Tuning an antibody against ThiS

The target was the bacterial sulfur carrier protein ThiS: MRVRYGQQEYEFAERMSVRKLLERLGVLPETVVVVRNEEIVTEDEMLDINDEVELIRVVSGGRAGV

The starting antibody Fv, with its heavy chain (HC) and light chain (LC) each numbered sequentially, was: VH: EVQLVQSGAEVKKPGESLKISCKGSGYSLTNRIVGWVRQMPGKGLEWMGVILVVTSYTRYSPSFQGQVTISADKSISTAYLQWSSLKASDTAMYYCARGPINSGKSDDPENRIVWGKGTTVTVSS VL: QSVLTQPPSASGTPGQRVTISCSGSSSNIGSGSVYWYQQLPGTAPKLFIYRNKRADSGVPDRFSGSKSGTSASLAISGLRSEDEADYYCAAYDRSIRARVFGTGTKVTVL

Backbone model:
């Protein structure tokens, strides 16, 4: 699967759950929205080898900046 | 019950602008993707594009890129579909649909795919 | 451009099995999940099948999906009058980075 997080890109040759992907990348689930092939998927959903995955940051620095 | 409330039917003339809405009834759309689907009279379904309401991240079908604008106002849990200049060929039913959130389980009621009832747009001279 | 091809109609009598084909390509059905929507007359579509399984417990268990290569199939076993509707397949297409629908199939119960 291809995974994009900001300007970073990753490739994985294996199936894994959304939860497992976030663990592997060290990304806190509450800081992102996980989009697979233009749809949001739950943490228990499986990601396949051909999936296009994007992690969209939803927690801004607004706490620090306000 | 979880619903998407779409704005009322529209009768317009070619060249006029239009903005139709899709609002989460009794819940927030903030962390959800809302998609828009066109169905021309007597025809099939066409995926137009999506928006992640919280960030306004958008993706369009190539067929609709540059033809419409998808937007959102997260403060009122509302997504929009907008034309700057309507054509007679824009006459159709327009549905919005929303997906799950990342948290929770795929079988939770709040994570079902929900469709609005549609907005009829008629463009005639 | 990337459109999934379905037969325009299918029919059966009550109790029969009806199948609906959906033909795609390596960039859509061949590389990902297939969705099936039911659209009753005058209503919004409803997701019935996701990844060859019923989308939720509200979908009758007589509905099933399958996929092989670049093609998918929806099967309705024990056809009932309330199944008379339009049925659409859908998939994500990697070549255009967009979701695409099938051409639709009207199921008639005779």
């Amino acid at each position: 699967m291809r995974v994009r997080y900001g300007q970073q890109e990753y490739e994985f040759a294996e199936r894994m759950s959304v939860r497992k992907l976030l663990e592997r990348l060290g990304v806190l689930p509450e800081t992102v929205v996980v989009v697979r092939n233009e749809e949001i998927v739950t943490e228990d959903e499986m990601l396949d080898i051909n999936d296009e995955v994007e992690l969209i940051r939803v927690v801004s620095g607004g706490r620090a900046g306000v | 019950e979880v619903q998407l409330v779409q704005s009322g039917a529209e009768v317009k003339k070619p060249g006029e602008s239009l903005k139709i809405s899709c609002k989460g009834s009794g819940y927030s759309l903030t962390n959800r993707i809302v998609g828009w689907v066109r169905q021309m009279p007597g025809k099939g379904l066409e995926w137009m594009g999506v928006i992640l309401v919280v960030t306004s991240y958008t993706r369009y079908s190539p067929s609709f890129q540059g033809q419409v604008t998808i937007s959102a106002d997260k403060s009122i849990s509302t997504a929009y579909l907008q034309w700057s200049s309507l054509k007679a060929s824009d006459t159709a039913m327009y549905y919005c649909a929303r997906g799950p959130i990342n948290s929770g389980k795929s079988d939770d009621p709040e994570n079902r795919i929900v469709w609005g009832k549609g907005t009829t747009v008629t463009v005639s001279s | 451009q990337s459109v999934l091809t379905q037969p325009p109609s299918a029919s059966g009598t009550p109790g029969q099995r009806v199948t609906i084909s959906c033909s795609g390509s390596s960039s859509n059905i061949g590389s990902g999940s297939v969705y099936w929507y039911q659209q009753l007359p005058g209503t919004a579509p409803k997701l019935f099948i996701y990844r060859n399984k019923r989308a939720d417990s509200g979908v009758p268990d007589r509905f099933s999906g399958s996929k092989s290569g670049t093609s998918a199939s929806l099967a309705i076993s024990g056809l009932r009058s309330e199944d008379e509707a339009d049925y659409y397949c859908a998939a994500y297409d990697r070549s255009i980075r967009a979701r695409v629908f099938g051409t639709g199939t009207k199921v008639t119960v005779l």

All structures and changes in binding described here came from computation, not from experiment.

Round 1 tried HC Gly104Leu/Lys105Ile with LC Arg51Gln, and predicted binding was weaker than for the starting design. LC Arg51, in CDR-L2, had formed a salt bridge with target Glu45, which neutral glutamine could not keep. The two CDR-H3 residues had only grazed target Thr42. The variant could not be placed reliably on ThiS, so the cause remained open, and the starting sequence stayed as the working design.

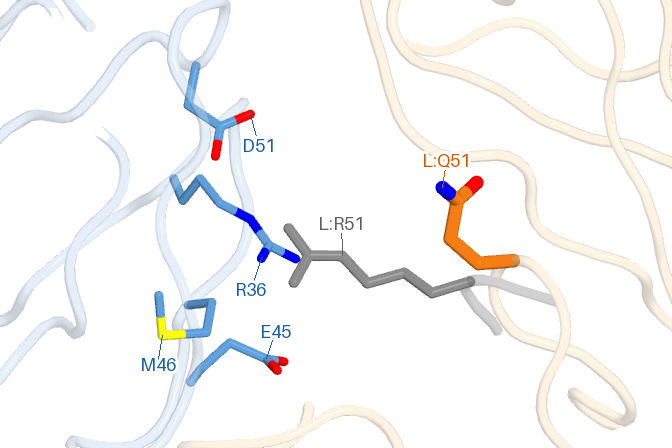
LC Arg51Gln laid onto the earlier pose near target Arg36, Glu45 and Met46, with the old side chain gray, the new one orange and target residues blue. Here and below, any dashes link polar atoms that lie close in one sampled model; a bond that most other predictions lack is treated as absent in the text.

Round 2 combined HC Asn31Phe/Thr55Val with LC Arg94Ser and was expected to enhance affinity greatly. In CDR-H1, Asn31 had hardly reached target Ile40, whereas Phe31 packed against target Val58, plausibly adding hydrophobic burial. HC position 55 stayed in light contact with target Ile56 and Arg57. In CDR-L3, serine gave up the arginine's hydrogen bond and packing with target Asn50. No single mutation could take the credit, and all three entered the working design.

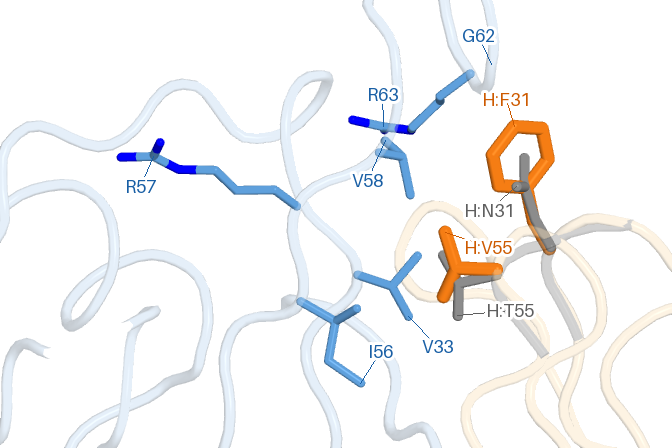
HC Asn31Phe/Thr55Val near target Ile56, Arg57 and Val58.

In round 3, HC Tyr57His/Lys105Thr made predicted binding much weaker. Tyr57, in CDR-H2, had hydrogen bonded to target Glu38 and Glu54 and rested against target Ile56, while HC Lys105 had only brushed target Thr42. With no dependable model of the new complex, the loss could not be traced to either mutation. The pair was dropped.

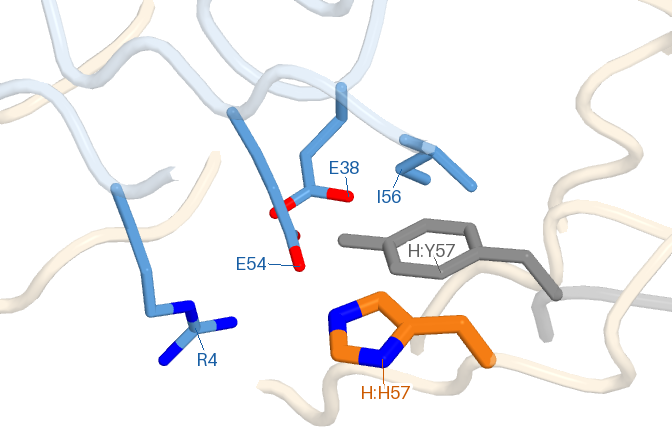
HC Tyr57His near target Glu38, Glu54 and Ile56.

Round 4 paired HC Tyr57His with LC Ser94Arg, and predicted binding was stronger. His57 kept the packing on target Ile56, though not the tyrosine's hydrogen bonds. The restored LC Arg94 reached target Asn50 again and formed a salt bridge with target Glu52, despite lying near target Arg2. That pairing may have outweighed what was lost. Histidine was evidently tolerated in this company, and both mutations were carried forward.

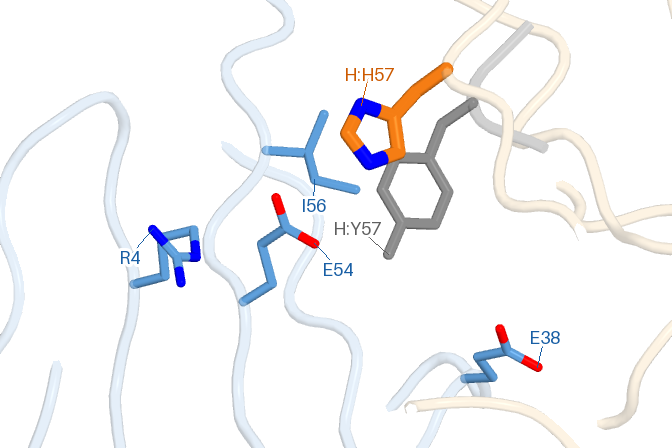
HC Tyr57His beside target Arg4, Glu38, Glu54 and Ile56.

HC Val54Phe/His57Ser with LC Tyr92Leu, in round 5, was expected to reduce affinity sharply. All three original residues had supplied packing: HC Val54 on target Val58, HC His57 on target Ile56, and LC Tyr92, in CDR-L3, across target Asn37, Glu38 and Glu52. Removing two rings and adding one elsewhere may have spoiled the fit, but the binding position was too uncertain to tell. The working design stood.

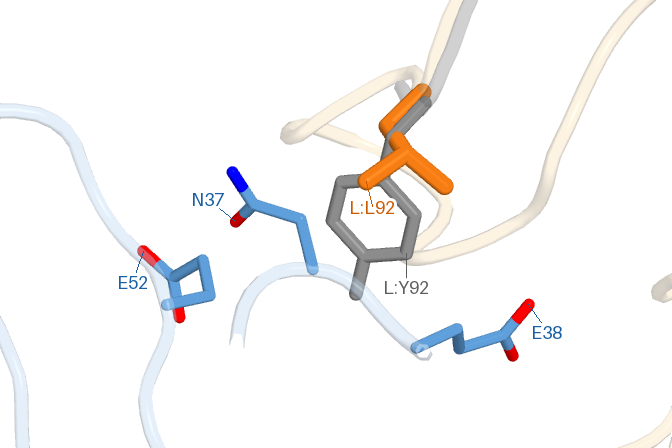
LC Tyr92Leu laid onto the earlier pose near target Asn37, Glu38 and Glu52.

Round 6 introduced HC Ile101Glu and LC Tyr92Met, for a large drop in predicted affinity. Ile101, in CDR-H3, had packed on target Ile40. Glutamate scarcely touched it and brought a negative charge toward an already acidic surface. LC Met92 kept only target Glu38 among the tyrosine's partners, suggesting that a flexible chain covered this patch less well than a broad ring. The antibody also shifted on ThiS, and neither mutation was kept.

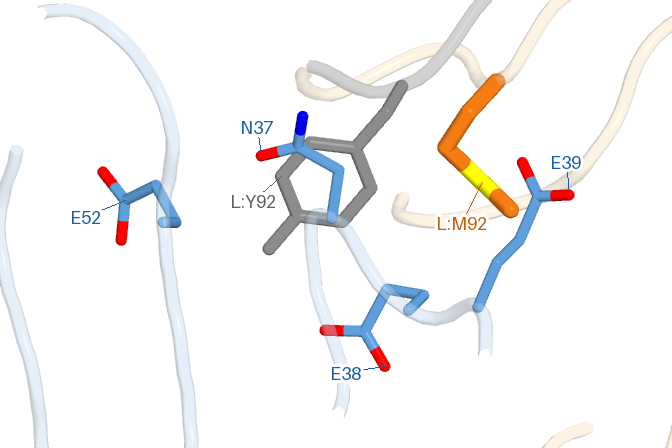
LC Tyr92Met near target Asn37, Glu38 and Glu52.

For round 7, the mutations were HC Pro100Ile/Ser103Asn and LC Arg94Tyr, and predicted binding fell steeply. HC Ile100 packed on target Glu39 just as proline had. HC Asn103, however, traded the serine's hydrogen bonds to target Arg36 and Glu39 for contact with target Thr42. LC Tyr94 still lay against target Asn50 but had no charge to offer target Glu52. These lost polar contacts were a likely cost, and the set was discarded.

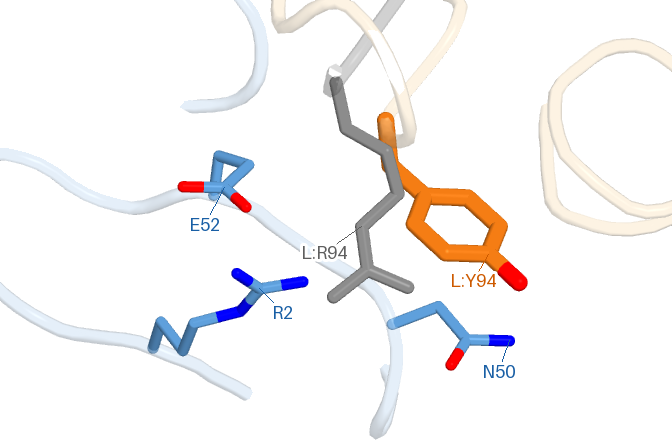
LC Arg94Tyr near target Arg2, Asn50 and Glu52.

Round 8, HC Arg32Tyr/Ile101Val, also gave far weaker predicted binding. Arg32, in CDR-H1, had been at the fringe of target Ile40, while HC Ile101 had packed directly on it. The shorter valine might have loosened that contact, or losing the arginine might have weakened attraction to the acidic face. No trustworthy structure emerged to test either idea, and the working design was unchanged.

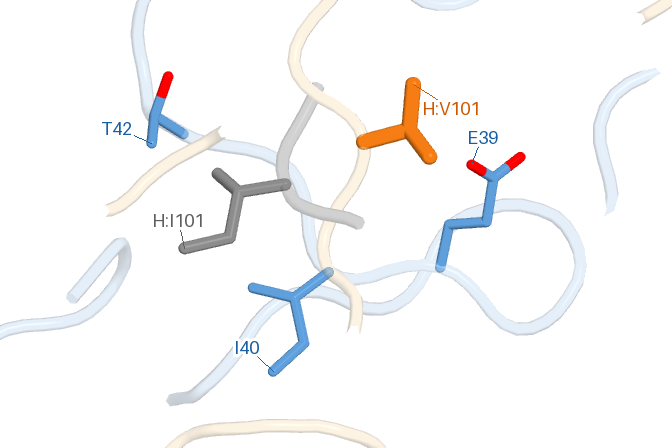
HC Ile101Val near target Glu39, Ile40 and Thr42.

Round 9 brought HC Ile33Leu/Pro100Arg/Asn102Val, which was expected to enhance affinity. Leu33, in CDR-H1, preserved the packing on target Val35, Glu39 and Ile40. HC Arg100 added a salt bridge with target Glu39, where proline had only packed. HC Val102 lacked the asparagine's polar side chain, but it lay against target Glu39 and Glu45 and paired backbone to backbone with target Ile40 and Thr42. Valine favors an extended backbone, which may have suited this pairing. HC Gly104 also gained a backbone hydrogen bond to target Glu45, although HC Ser103 lost its hydrogen bonds and HC Lys105 its salt bridge. The three mutations joined the working design together.

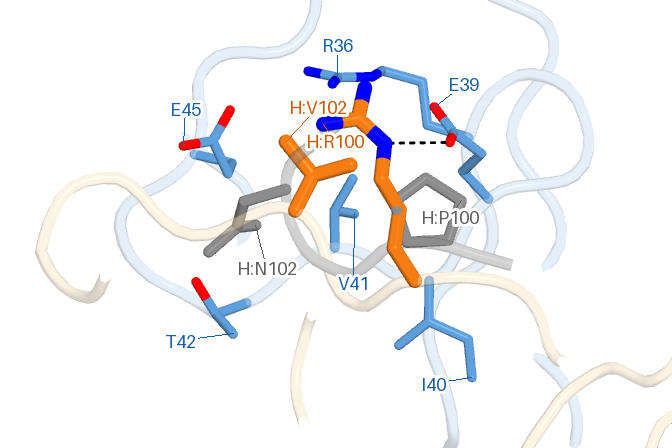
HC Pro100Arg/Asn102Val near target Glu39, Ile40, Thr42 and Glu45.

With HC Leu52Met/Gly104Leu and LC Arg94Ser in round 10, predicted binding became much weaker. Met52, in CDR-H2, kept the leucine's contacts with target Val33 and Ile56 and added target Ile40. But HC Leu104 packed on target Asp44 and lost the backbone bond to target Glu45, and LC Ser94 gave up the salt bridge with target Glu52 and the hold on target Asn50. Serine had been part of the gain in round 2, so its effect probably depended on context or had been masked there. Nothing was retained.

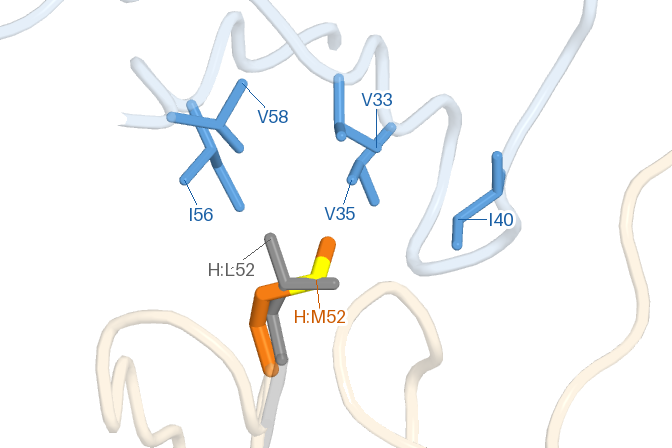
HC Leu52Met near target Val33, Ile40 and Ile56.

Round 11 tested HC Val50Arg with LC Tyr92Asp/Arg94His and was expected to reduce affinity. In CDR-H2, Arg50 replaced simple packing on target Glu38 with salt bridges to target Glu38 and Glu54. Meanwhile LC Asp92 packed only on target Asn37 and put a negative charge near the glutamates, and LC His94 merely rested on target Glu52. LC Tyr35 also lost its hold on target Glu39. The new salt bridges apparently could not make up for these losses, so the working design remained.

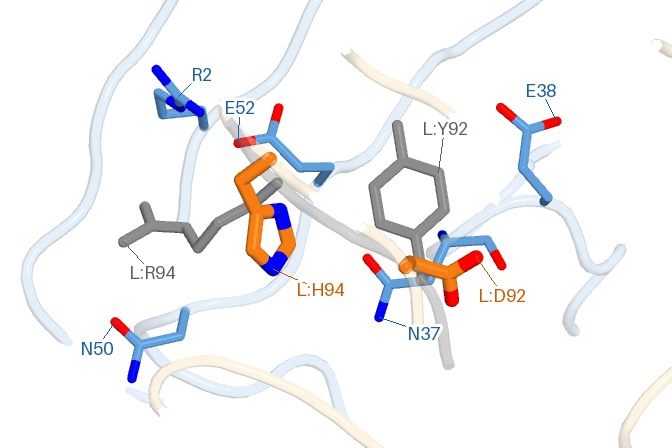
LC Tyr92Asp/Arg94His near target Asn37, Glu38, Asn50 and Glu52.

In round 12, HC Leu33Gly/Leu52Phe with LC Ser31Ala weakened predicted binding substantially. Glycine removed the side chain that had covered target Val35, Glu39 and Ile40. HC Phe52 took up some of that surface but left target Val33 and Ile56, and HC Phe31 and Val54 both came off target Val58. In CDR-L1, Ala31 only skimmed target Asn50, where serine had packed. The larger ring seemed unable to compensate for the missing leucine, and the variant was set aside.

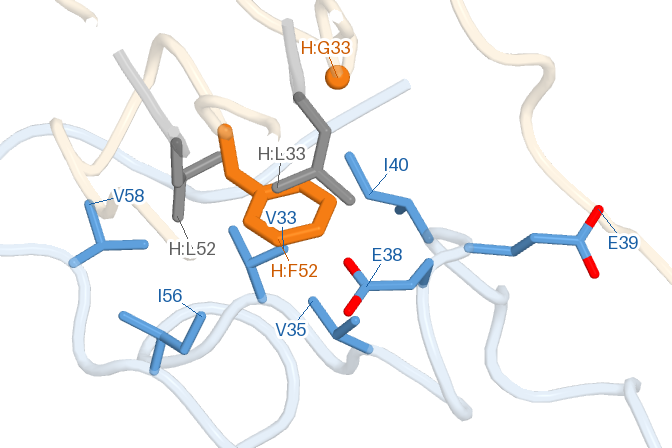
HC Leu33Gly/Leu52Phe near target Val33, Val35, Ile40 and Ile56.

Round 13 combined HC Val55Asn with LC Ser31Tyr/Arg97Asp, and a large reduction in affinity was expected. HC Asn55 gained a hydrogen bond to the backbone of target Arg57, and LC Tyr31 bonded to the backbone from target Asn50 to Glu52. Yet LC Arg94 lost its contacts with target Asn50, perhaps displaced by the tyrosine. In CDR-L3, Arg97 had formed a salt bridge with target Glu52 despite the nearby target Arg2 and Arg4. Aspartate lost that bridge and faced the like charge of target Glu38. None of the three was adopted.

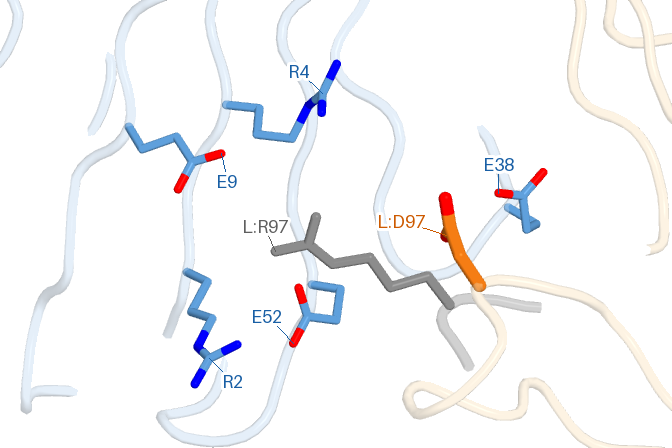
LC Arg97Asp near target Arg2, Arg4, Glu38 and Glu52.

HC Ser103Lys with LC Ser31Met/Tyr35Asn, in round 14, left predicted binding far weaker. HC Lys103 found no lasting partner, and LC Met31 packed on target Asn50 as serine had. LC Tyr35, in CDR-L1, had both hydrogen bonded to and packed on target Glu39, which the shorter asparagine hardly reached. HC Arg100 also left that glutamate for target Glu45, and HC Ile101 came off target Ile40. This suggested that the tyrosine helped organize the center of the interface. The working design was kept.

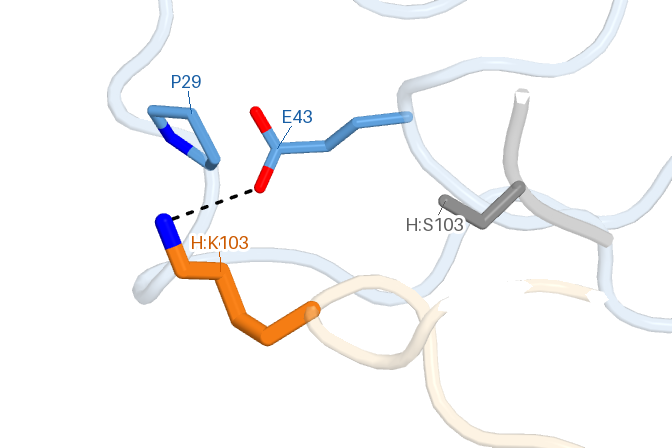
HC Ser103Lys, with the old binder laid onto the new pose, near target Pro29 and Glu43.

Round 15 made LC Ser31Tyr/Tyr50Phe/Tyr92Pro, with a steep decline in predicted affinity. Framework residue LC Tyr50 had hydrogen bonded to target Arg36, and phenylalanine lacked the hydroxyl to do so. LC Pro92 held on to target Asn37 but not Glu38 or Glu52. LC Tyr31 gained a hydrogen bond to target Asn37, but LC Arg94 again lost its packing on target Asn50, consistent with crowding by the ring. These mutations went no further.

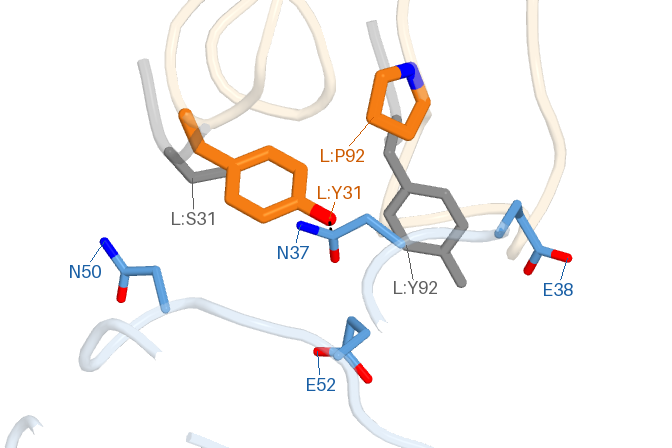
LC Ser31Tyr/Tyr92Pro near target Asn37, Glu38, Asn50 and Glu52.

Round 16, HC Arg32Tyr with LC Arg97Phe/Arg99Ile, was expected to reduce affinity greatly. LC Arg97 had bridged to target Glu52, while LC Arg99 had lain loosely by target Asn37, Glu38 and Glu39, and HC Arg32 by target Ile40. Stripping so much positive charge from loops facing an acidic surface was a plausible cause, though the complex could not be modelled convincingly. The arginines stayed.

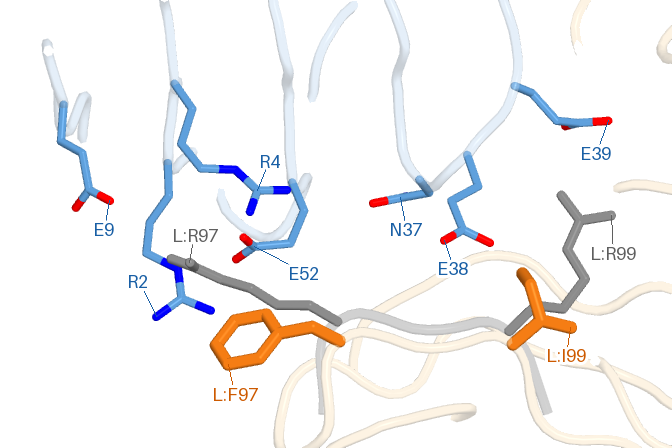
LC Arg97Phe/Arg99Ile laid onto the earlier pose near target Arg4, Glu38, Glu39 and Glu52.

In round 17, HC Gly104Ala with LC Arg51Trp left predicted binding essentially unchanged. Alanine kept the backbone hydrogen bond to target Glu45 that leucine had lost in round 10. LC Arg51, by now without its salt bridge, had simply sat near the like charge of target Arg36. Tryptophan made no consistent contact, and LC Tyr50 lost its bond to that arginine. Small gains and losses may have cancelled, and the working design was not replaced.

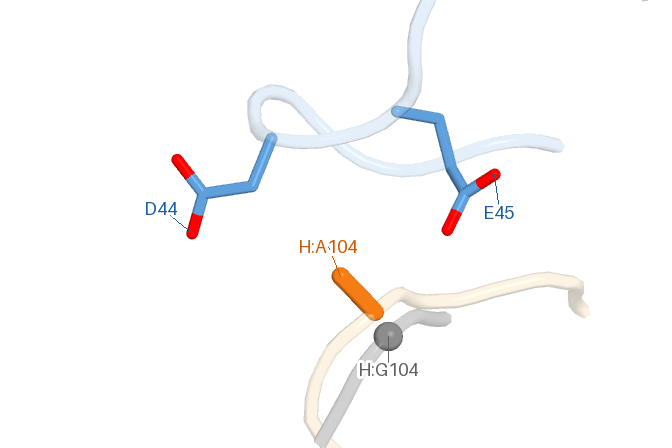
HC Gly104Ala near target Asp44 and Glu45.

The best design was therefore the one from round 9, with a confidently modelled interface and far stronger predicted binding than the start. It carried HC Asn31Phe/Ile33Leu/Thr55Val/Tyr57His/Pro100Arg/Asn102Val and the original LC: VH: EVQLVQSGAEVKKPGESLKISCKGSGYSLTFRLVGWVRQMPGKGLEWMGVILVVVSHTRYSPSFQGQVTISADKSISTAYLQWSSLKASDTAMYYCARGRIVSGKSDDPENRIVWGKGTTVTVSS VL: QSVLTQPPSASGTPGQRVTISCSGSSSNIGSGSVYWYQQLPGTAPKLFIYRNKRADSGVPDRFSGSKSGTSASLAISGLRSEDEADYYCAAYDRSIRARVFGTGTKVTVL

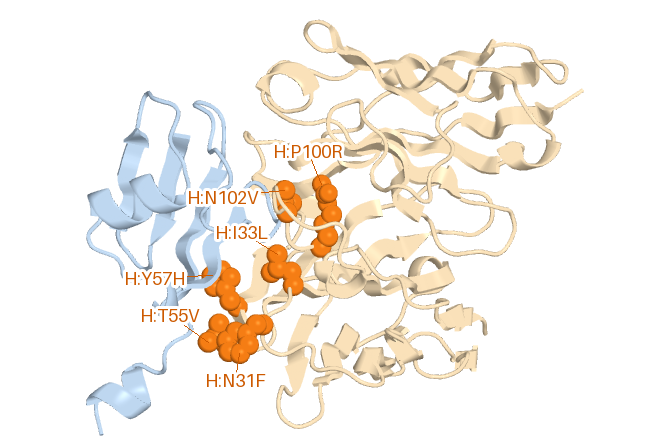
The final complex, with ThiS in pale blue, the antibody in pale orange and side chains that differ from the start as orange spheres.

Because the mutations came in groups, the lessons for individual positions remained inferences. The predictions favored hydrophobic cover for target Val33, Val35, Ile40, Ile56 and Val58, supplied by HC Phe31, Leu33, Leu52, Val54 and Ile101, with a ring at HC 57. They favored backbone pairing of HC Val102 with target Ile40 and Thr42, and a small residue at HC 104 beside target Glu45.

On the acidic part of ThiS, the predictions favored arginines and tyrosines in specific places: HC Arg100 and LC Tyr35 on target Glu39, LC Arg94 and Arg97 on target Glu52, and LC Tyr92 across target Asn37, Glu38 and Glu52. They argued against placing acidic residues near these glutamates, stripping away the arginines that faced them, shrinking the central packing residues or crowding LC 31 with a large ring. New hydrogen bonds and salt bridges did not improve predicted binding when they came with the loss of these core contacts.